Computed effects of substitutions in a nanobody against a Clostridioides helix-turn-helix transcriptional regulator

The target is a helix-turn-helix transcriptional regulator from Clostridioides, a member of a broad class of DNA-binding proteins; the chain used here may be one domain of it. The binder is a nanobody of 121 residues. All structures and binding effects described here are computed, and none should be taken as a laboratory measurement. Residues are numbered sequentially along each chain as shown, not by an antibody scheme.

Target sequence: MKRGEKMNDIKRHKLYELRHKLGITQKNVAENAKISRSSYSLIESGRRNPSVTVAINISKALNVSLEDAFPDEIFFGKNVAI

Starting binder sequence: QVQLQESGGGLVQAGGSLRLSCAASGTISSPSAMGWYRQAPGKEREFVAAIFSDGSTNYADSVKGRFTISRDNAKNTVYLQMNSLKPEDTAVYYCAVRVDTGDPDFYDLYWGQGTQVTVSS

Predicted complex (target, then binder):
Amino acid sequence: MKRGEKMNDIKRHKLYELRHKLGITQKNVAENAKISRSSYSLIESGRRNPSVTVAINISKALNVSLEDAFPDEIFFGKNVAI
Amino acid sequence: QVQLQESGGGLVQAGGSLRLSCAASGTISSPSAMGWYRQAPGKEREFVAAIFSDGSTNYADSVKGRFTISRDNAKNTVYLQMNSLKPEDTAVYYCAVRVDTGDPDFYDLYWGQGTQVTVSS
């Protein structure tokens, strides 16, 4: 059986854990990351993948490194220095 | 829906070579990136190599000089030539394809099912 299905449907539990540890809402993270709340919800649920810029902004909003927020590294090895 | 099929995995002795292939089937626009990840038992999946639509490439430090990524632009097929293989290269290798969505905030990302590479000492 072939597999090529999008992995975007996998829930991003790390983002959920980090956000809840800070006690903030999806809306709060989205505002700080300069995206809509619906876009953030899609990213946290794993339905969409963020661009590098959006991922950096989310990481900053959660006060963690990019690698901590997105441990599965989905940017094809591109590192962005802080 | 896009389907990715890896092939070319197998068992090889240290110092040997393998060539992995990944063919995309189904309805797909031209990918903005194609690449390879790998996952060894008990470890996190890690980046191996990528080739972008402009022809540029990127490699993990652990494989630079030994692995070469290339693509056939007409076939939406990406290749990974793996030379000087070491036991630490043993993993399931996954093809990954990034497709732009028109929205600069997102990408669509597709994964293959993986192909096993085993390097014996």
């Amino acid at each position: 059986m072939k597999r090529g299905e999008k992995m975007n449907d996998i829930k991003r539990h790390k983002l959920y854990e980090l956000r809840h540890k800070l006690g903030i809402t999806q809306k709060n993270v989205a505002e700080n990351a300069k995206i809509s709340r619906s876009s953030y919800s899609l990213i946290e649920s794993g339905r969409r993948n963020p661009s590098v810029t959006v991922a950096i902004n989310i990481s900053k909003a959660l006060n963690v490194s990019l690698e901590d927020a997105f441990p599965d590294e989905i940017f094809f090895g591109k590192n962005v220095a802080i | 829906q896009v389907q990715l099929q890896e092939s070319g995995g197998g068992l090889v002795q240290a110092g040997g070579s393998l060539r992995l292939s990944c063919a995309a089937s189904g309805t797909i626009s031209s990918p903005s990136a194609m690449g390879w990840y790998r996952q060894a038992p008990g470890k996190e999946r890690e980046f191996v190599a990528a080739i972008f639509s402009d022809g540029s490439t990127n490699y993990a430090d652990s494989v630079k000089g030994r692995f070469t990524i290339s693509r056939d632009n007409a076939k939406n097929t990406v290749y990974l030539q793996m030379n000087s293989l070491k036991p630490e290269d043993t993993a399931v290798y996954y093809c990954a394809v990034r497709v732009d969505t028109g929205d600069p905030d997102f990408y669509d990302l597709y994964w293959g099912q993986g192909t096993q590479v085993t390097v014996s000492s």

In its modelled pose, the starting design sits against two neighbouring surfaces of the target. The first is the segment near the target's C-terminus, centred on F76. Binder residues A33, Y37, F47, A50, F52, A96, R98 and L109 all pack on this phenylalanine, and the N58 side chain hydrogen-bonds to the backbone of target F76 and G77. The second is the loop running from target R48 to S51, together with the adjacent helix. Here CDR3 supplies backbone hydrogen bonds from P104, D105 and Y107, while F106 packs on target S39, I43 and R48. At the edge of the interface, binder D108 forms a salt bridge with target K6. Each variant below is compared with the incumbent, meaning the running best design, which at the outset is this starting design.

(1) Once the N58V substitution is introduced, the binder is predicted to bind the target more loosely. Residue 58 lies in CDR2, where the asparagine side chain hydrogen-bonds to the backbone of target F76 and G77. Valine only packs on G77. Elsewhere, Y37 loses its packing on target F76, while Y107 gains a backbone hydrogen bond to target N49. The likely reason is that valine's nonpolar side chain cannot replace the lost hydrogen bonds. The incumbent is unchanged.

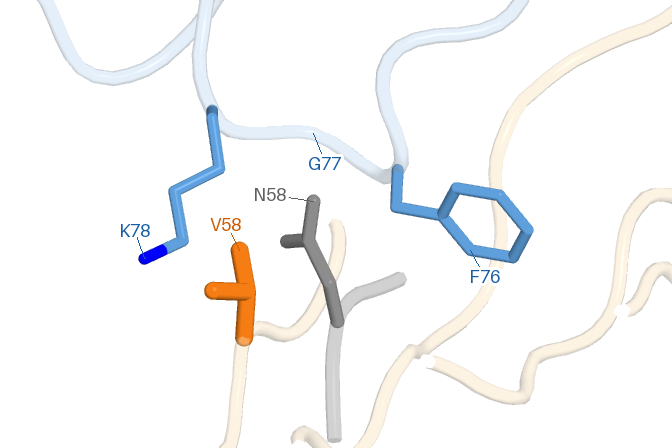
Close-up of N58V with target residues F76, G77 and K78; the old side chain is gray, the new one orange and the target blue. Only one of the repeated predictions is pictured each time, with dashes for its possible hydrogen bonds; the text counts only contacts that most of the models share.

(2) Predicted binding verdict, D108S in the binder: worsened. In the incumbent, this CDR3 aspartate packs on target K6 and forms a salt bridge with it. The model does not settle on a placement for the serine, and both contacts disappear. Serine carries no charge, so the loss of attraction to the lysine probably accounts for the result. D108 stays.

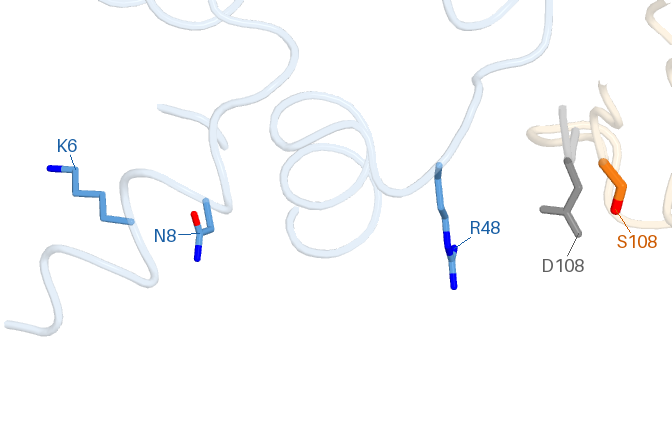
Close-up of D108S with target residues K6, N8 and R48.

(3) P104R/Y107R is worth a look, because it is predicted to impair binding to the target severely. Both positions are in CDR3, facing the target's N49 to S51 loop. P104 makes a backbone hydrogen bond to S51; Y107 shares a backbone-to-backbone hydrogen bond with N49 and packs on P50 and S51. Neither arginine is placed with confidence, and these contacts vanish. Two long, charged side chains may be hard to fit here, but the pair does not show which substitution matters more. The incumbent is retained.

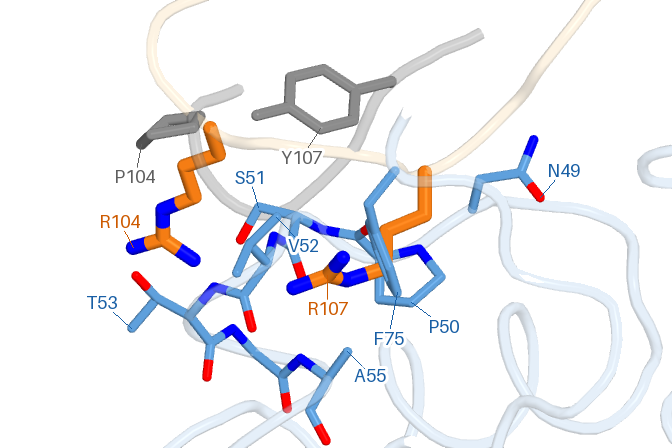
Close-up of P104R/Y107R, laid onto the pose of the earlier design, with target residues N49 to A55 and F75.

(4) With the incumbent as the baseline, F106G is predicted to lower affinity for the target. F106, in CDR3, packs its aromatic ring on target S39, I43 and R48. Glycine has no side chain with which to do the same, and its position in the model is uncertain. Loss of the hydrophobic contact is the probable cause. The phenylalanine is kept.

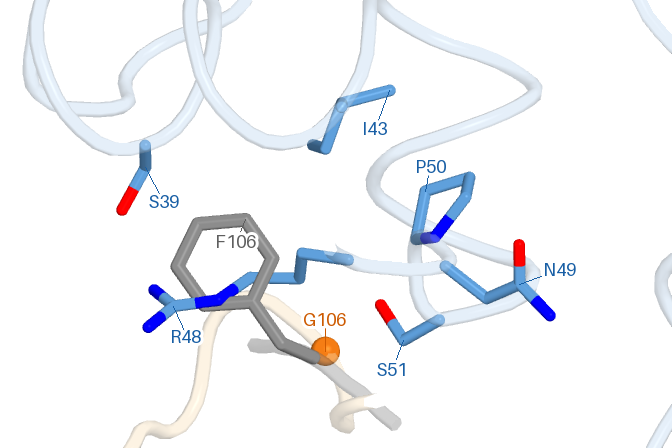
Close-up of F106G with target residues S39, I43, R48, N49, P50 and S51.

(5) Once N58Y/F106G/Y107D/L109Q is introduced, the binder is expected to bind the target more loosely. The incumbent's N58 hydrogen bonds to the F76 and G77 backbone, F106 packing on the helix, Y107 contacts with the N49 to S51 loop, and L109 packing on target I74 and F76 are all lost, and none of the four new residues has a reliable placement. F106G is already predicted to be harmful alone, so it plausibly contributes; the shares of the other three cannot be separated. Nothing is carried forward.

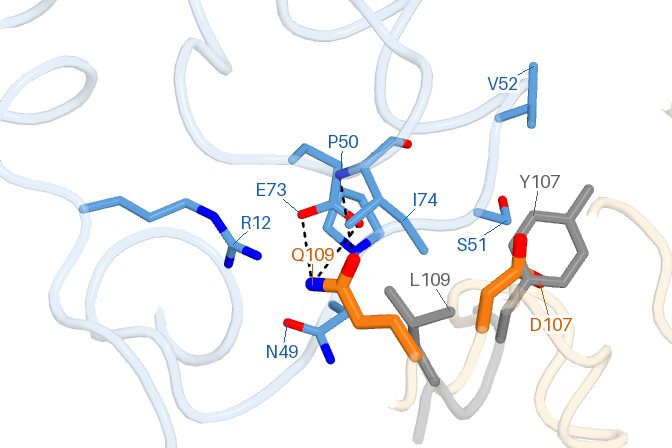
Close-up of Y107D and L109Q with target residues R12, N49, P50, S51, V52, E73 and I74.

(6) Predicted binding verdict, F52Q in the binder: worsened. F52 belongs to CDR2 and packs on target F76 and K78. Glutamine has no well-defined position in the model, and neither contact survives. A polar amide is probably a poor substitute for an aromatic ring beside another aromatic residue. The incumbent keeps F52.

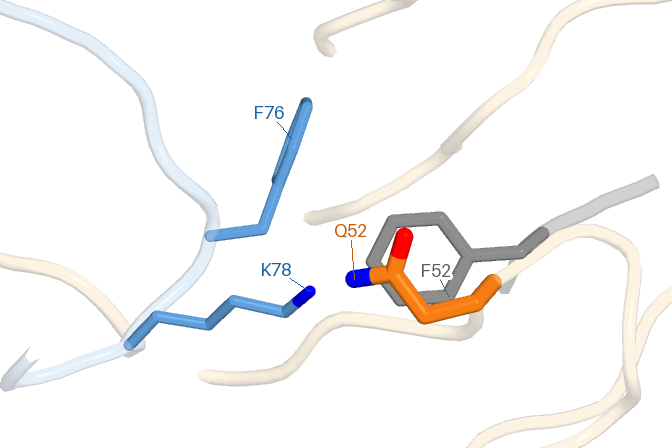
Close-up of F52Q with target residues F76 and K78.

(7) F52E/D108Y is worth a look, because it is predicted to impair binding to the target. E52 gives up the phenylalanine's packing on target F76 and K78 but gains a salt bridge with K78. Y108 has no steady contact, so the former salt bridge between D108 and target K6 is gone, and Y37 also stops packing on F76. One inference is that the new charge pair does not repay the lost contacts, though the two substitutions are not tested apart. The incumbent stands.

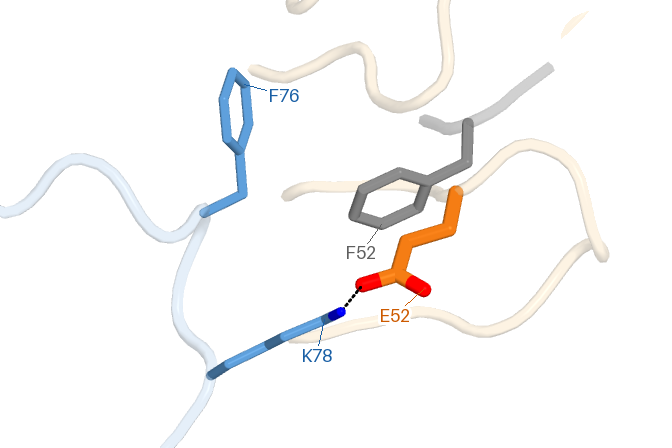
Close-up of F52E with target residues F76 and K78.

(8) With the incumbent as the baseline, Y107N is predicted to lower affinity for the target. The tyrosine's backbone pairs with that of target N49, and the residue packs on P50 and S51. With asparagine, the model gives no dependable placement and shows none of these contacts. The smaller, polar side chain offers less packing surface, which may be part of the explanation. Y107 is retained.

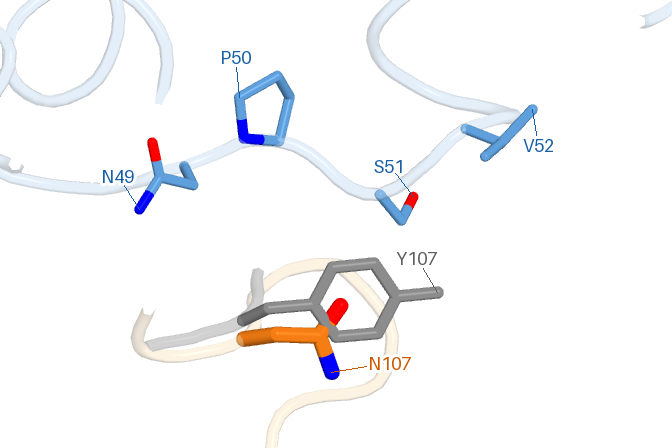
Close-up of Y107N, laid onto the pose of the earlier design, with target residues N49, P50, S51 and V52.

(9) Once G35Y/F52L/L109N/Y110W is introduced, the binder is predicted to bind the target far more loosely. G35, in CDR1, makes only marginal contact with target F76. F52 packs on F76 and K78, L109 on I74 and F76, and Y110 on K6. All four replacements are poorly defined in the model, and those contacts are missing. Placing polar asparagine where leucine met a hydrophobic surface could contribute, but no single substitution can be blamed. The incumbent does not change.

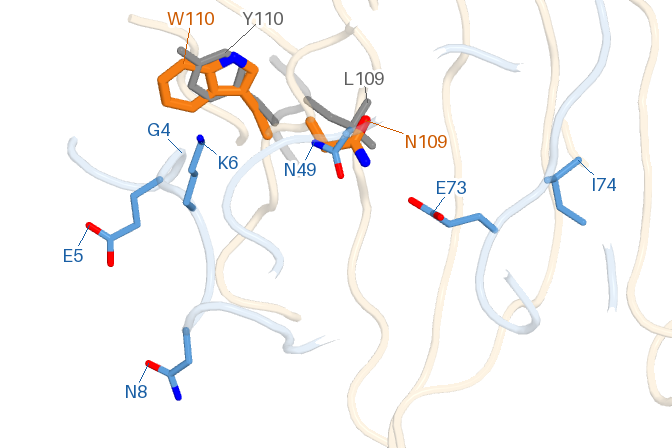
Close-up of L109N and Y110W with target residues G4, E5, K6, N8, N49, E73 and I74.

(10) Predicted binding verdict, A33D/Y107S in the binder: greatly improved. At CDR1 position 33, aspartate packs on target F76 as alanine did. S107 keeps the backbone pairing with target N49 and swaps the tyrosine's packing on P50 and S51 for a side-chain hydrogen bond to the P50 backbone. Nearby, R98 trades packing on F76 for a hydrogen bond to the I74 backbone, and D105 leaves V54, packs on I35 and hydrogen-bonds to S39. Small, polar serine may suit the loop better than tyrosine, but the pair does not divide the credit, and the contacts do not explain a benefit from D33. This variant becomes the incumbent.

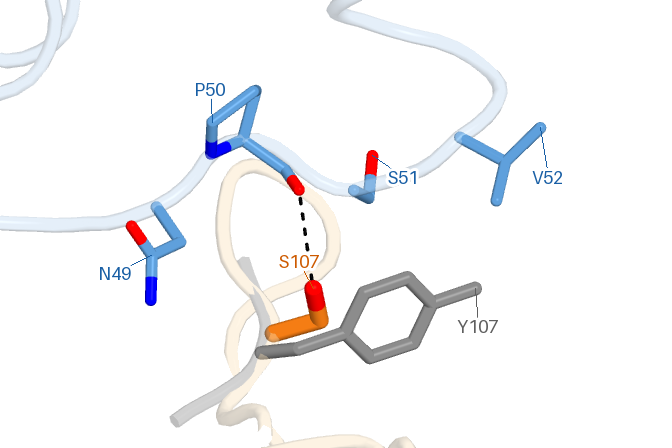
Close-up of Y107S with target residues N49, P50, S51 and V52.

(11) R98M/D100S/T101D/P104S is worth a look, because it is predicted to improve binding to the target. All four positions are in CDR3. R98 packs on target V52 and hydrogen-bonds to the I74 backbone; M98 keeps V52, loses that bond and packs on F76. Position 100 has no steady contact before or after, and position 101 only grazes R48 in both. S104 loses the proline's backbone hydrogen bond to S51. Methionine's nonpolar side chain plausibly suits V52 and F76, but the gain belongs to the group. All four substitutions are carried forward.

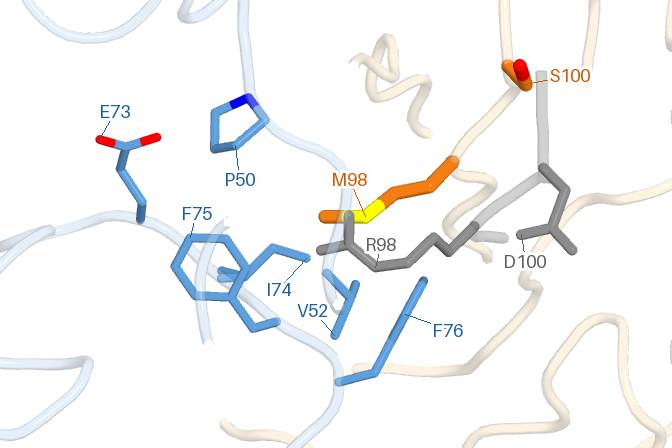
Close-up of R98M and D100S with target residues P50, V52, E73, I74, F75 and F76.

(12) With the incumbent as the baseline, S107Y is predicted to lower affinity for the target sharply. It restores the original tyrosine in the present background. Y107 keeps the backbone pairing with target N49, packs on N49 and P50, and adds a hydrogen bond to E73, while the serine's bond to the P50 backbone is lost. On contacts alone this looks no poorer, so they do not explain the result; the tyrosine's bulk may carry a cost they do not show. S107 stays.

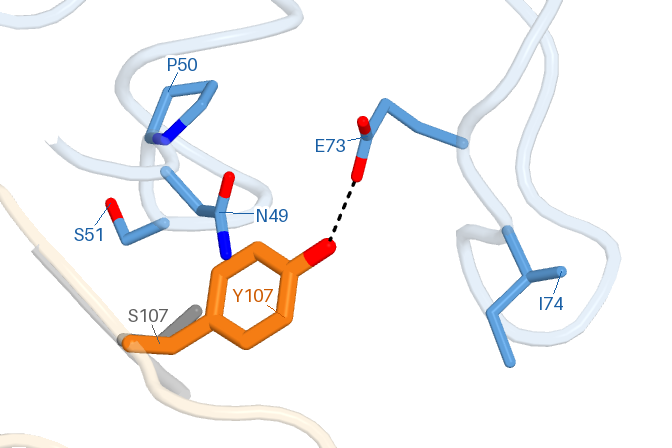
Close-up of S107Y with target residues N49, P50, S51, E73 and I74.

(13) Once S104A is introduced, the binder is predicted to bind the target more tightly. S104 merely grazes target S51, whereas A104 makes a backbone hydrogen bond to it, as the original proline did. D108 also gains a hydrogen bond to N49, while S107 loses its bond to the P50 backbone. The recovered link to S51 may account for the gain; because it comes from the backbone, alanine's small side chain need only permit it. A104 enters the incumbent.

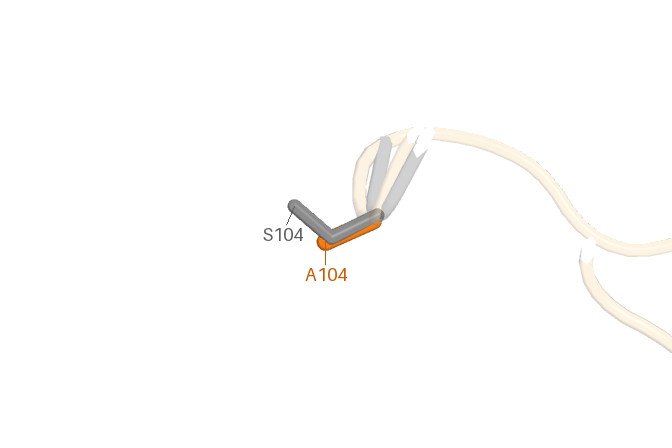
Close-up of S104A; no target residue is close enough to be drawn.

(14) Predicted binding verdict, V97I/F106M in the binder: much worsened. Residue 97 makes slight contact with target F76 either way. F106 packs on target S39, L42, I43, R48 and N49, but M106 reaches only S39, I43 and R48. A104 loses its backbone bond to S51, and D105 loses both its hydrogen bond to S39 and its packing there. D105 packing on V54 and an S107 bond to the P50 backbone appear instead. Methionine lacks the aromatic ring, a plausible weakness, although V97I is not tested separately. The incumbent is kept.

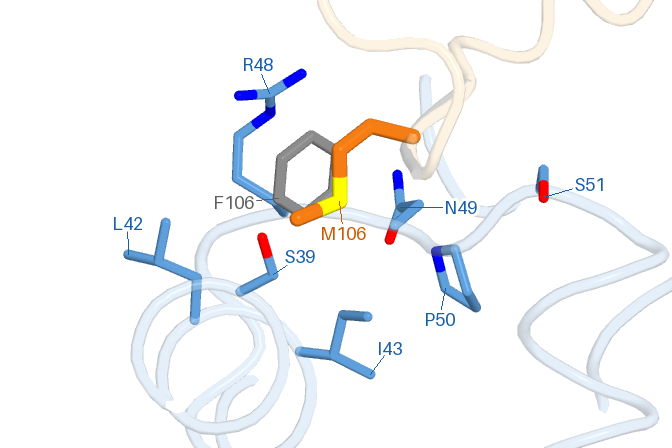
Close-up of F106M with target residues S39, L42, I43, R48, N49, P50 and S51.

(15) D33P/G35S/S107D/L109N is worth a look, because it is predicted to impair binding to the target severely. In the incumbent, D33 packs on target F76, L109 packs on I74, and S107 pairs with the N49 backbone and packs on S51; G35 is marginal. None of the replacements is confidently positioned, and the contacts disappear. Asparagine's polarity is a likely mismatch for the hydrophobic I74, but the group hides individual effects. No change is adopted.

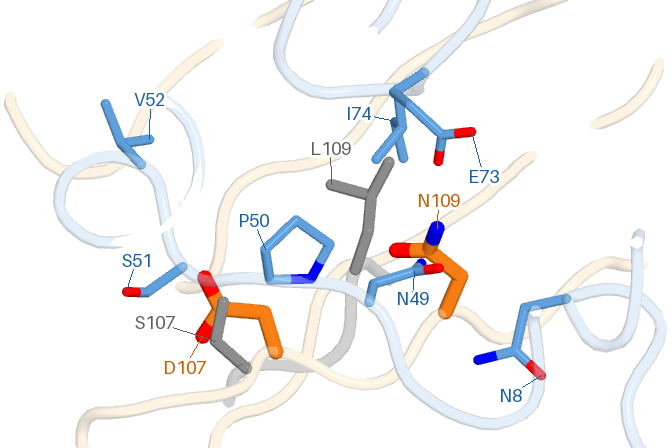
Close-up of S107D and L109N with target residues N8, N49, P50, S51, V52, E73 and I74.

(16) With the incumbent as the baseline, F52L/L109V is predicted to lower affinity for the target. L52 still packs on target K78 but no longer on F76, and V109 holds the contact with I74. N58 exchanges its hydrogen bond to the G77 backbone for packing, while S107 regains a bond to the P50 backbone. Losing the aromatic ring beside F76 is the likelier weakness, but the two substitutions remain unseparated. F52 and L109 stay.

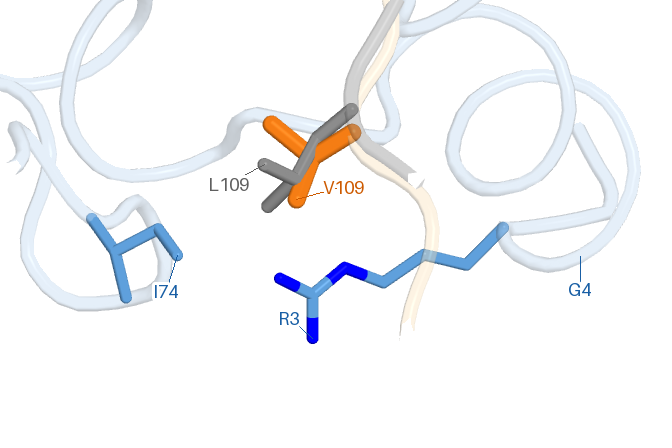
Close-up of L109V with target residues R3, G4 and I74.

(17) Once D33I/S107V is introduced, the binder is predicted to bind the target more loosely. I33 packs on target V52 as well as F76, and V107 preserves both the backbone pairing with N49 and the packing on S51. The losses lie elsewhere: F52 leaves F76, D105 no longer packs on S39, and D108 loses its hydrogen bond to N49. Greater hydrophobicity at these two positions evidently does not help in the model, perhaps because neighbouring contacts are disturbed. The incumbent remains in place.

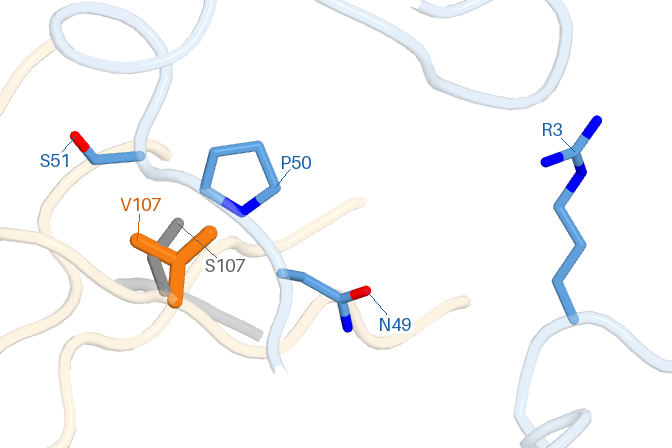
Close-up of S107V with target residues R3, N49, P50 and S51.

The best design overall is therefore the incumbent set by S104A. It differs from the start by A33D/R98M/D100S/T101D/P104A/Y107S and is predicted to bind far more tightly. In its confident modelled interface, D101 also forms a salt bridge with target R48.

Final binder sequence: QVQLQESGGGLVQAGGSLRLSCAASGTISSPSDMGWYRQAPGKEREFVAAIFSDGSTNYADSVKGRFTISRDNAKNTVYLQMNSLKPEDTAVYYCAVMVSDGDADFSDLYWGQGTQVTVSS

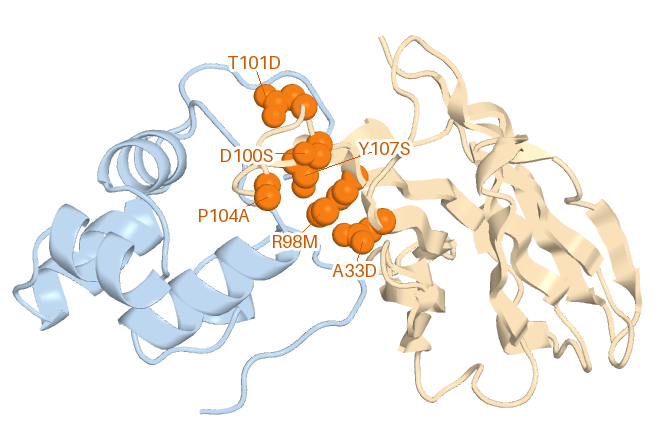
The whole final complex, with the target pale blue, the binder pale orange and the side chains that differ from the start shown as orange spheres.

What this target wants from a binder, as far as the predictions go, is an aromatic and hydrophobic surface around F76 and a compact, well-fitted CDR3 against the R48 to S51 loop.

Around F76, the predictions favor phenylalanine at position 52: glutamine is worse alone, and glutamate and leucine appear only in losing combinations. N58 is best kept for its side-chain hydrogen bonds to the target backbone, which valine cannot make. Leucine at 109 is favored for packing on I74, with less certainty, since its replacements were always tested in company. Methionine at 98 fits the same hydrophobic area, but it arrived within a successful group. Y37 and F47 also pack here and were never varied.

At the loop and adjacent helix, F106 should remain a large aromatic: glycine is worse alone, and methionine fares badly alongside V97I. Position 107 favors serine. Returning to tyrosine is strongly unfavorable, and arginine, aspartate and valine all appear in losing combinations. Polarity alone is not enough, because asparagine also loses to tyrosine in the starting background. Position 104 favors alanine over serine, with its backbone bonded to S51. D108 is worth keeping as an acid, facing K6 in the starting model and N49 in the final one.

Some lessons stay open. D33 came in with Y107S, and its replacements by proline and isoleucine lose only in combination, so its own value is unproven. D101 offers a sensible charge partner for R48, but it too arrived in a group, as did S100, which has no contact to explain it. The predictions advise against polar replacements at F52, bulk at 107 and loss of the aromatic ring at 106. They also warn that an added contact, such as E52 with K78 or Y107 with E73, does not by itself make a better binder.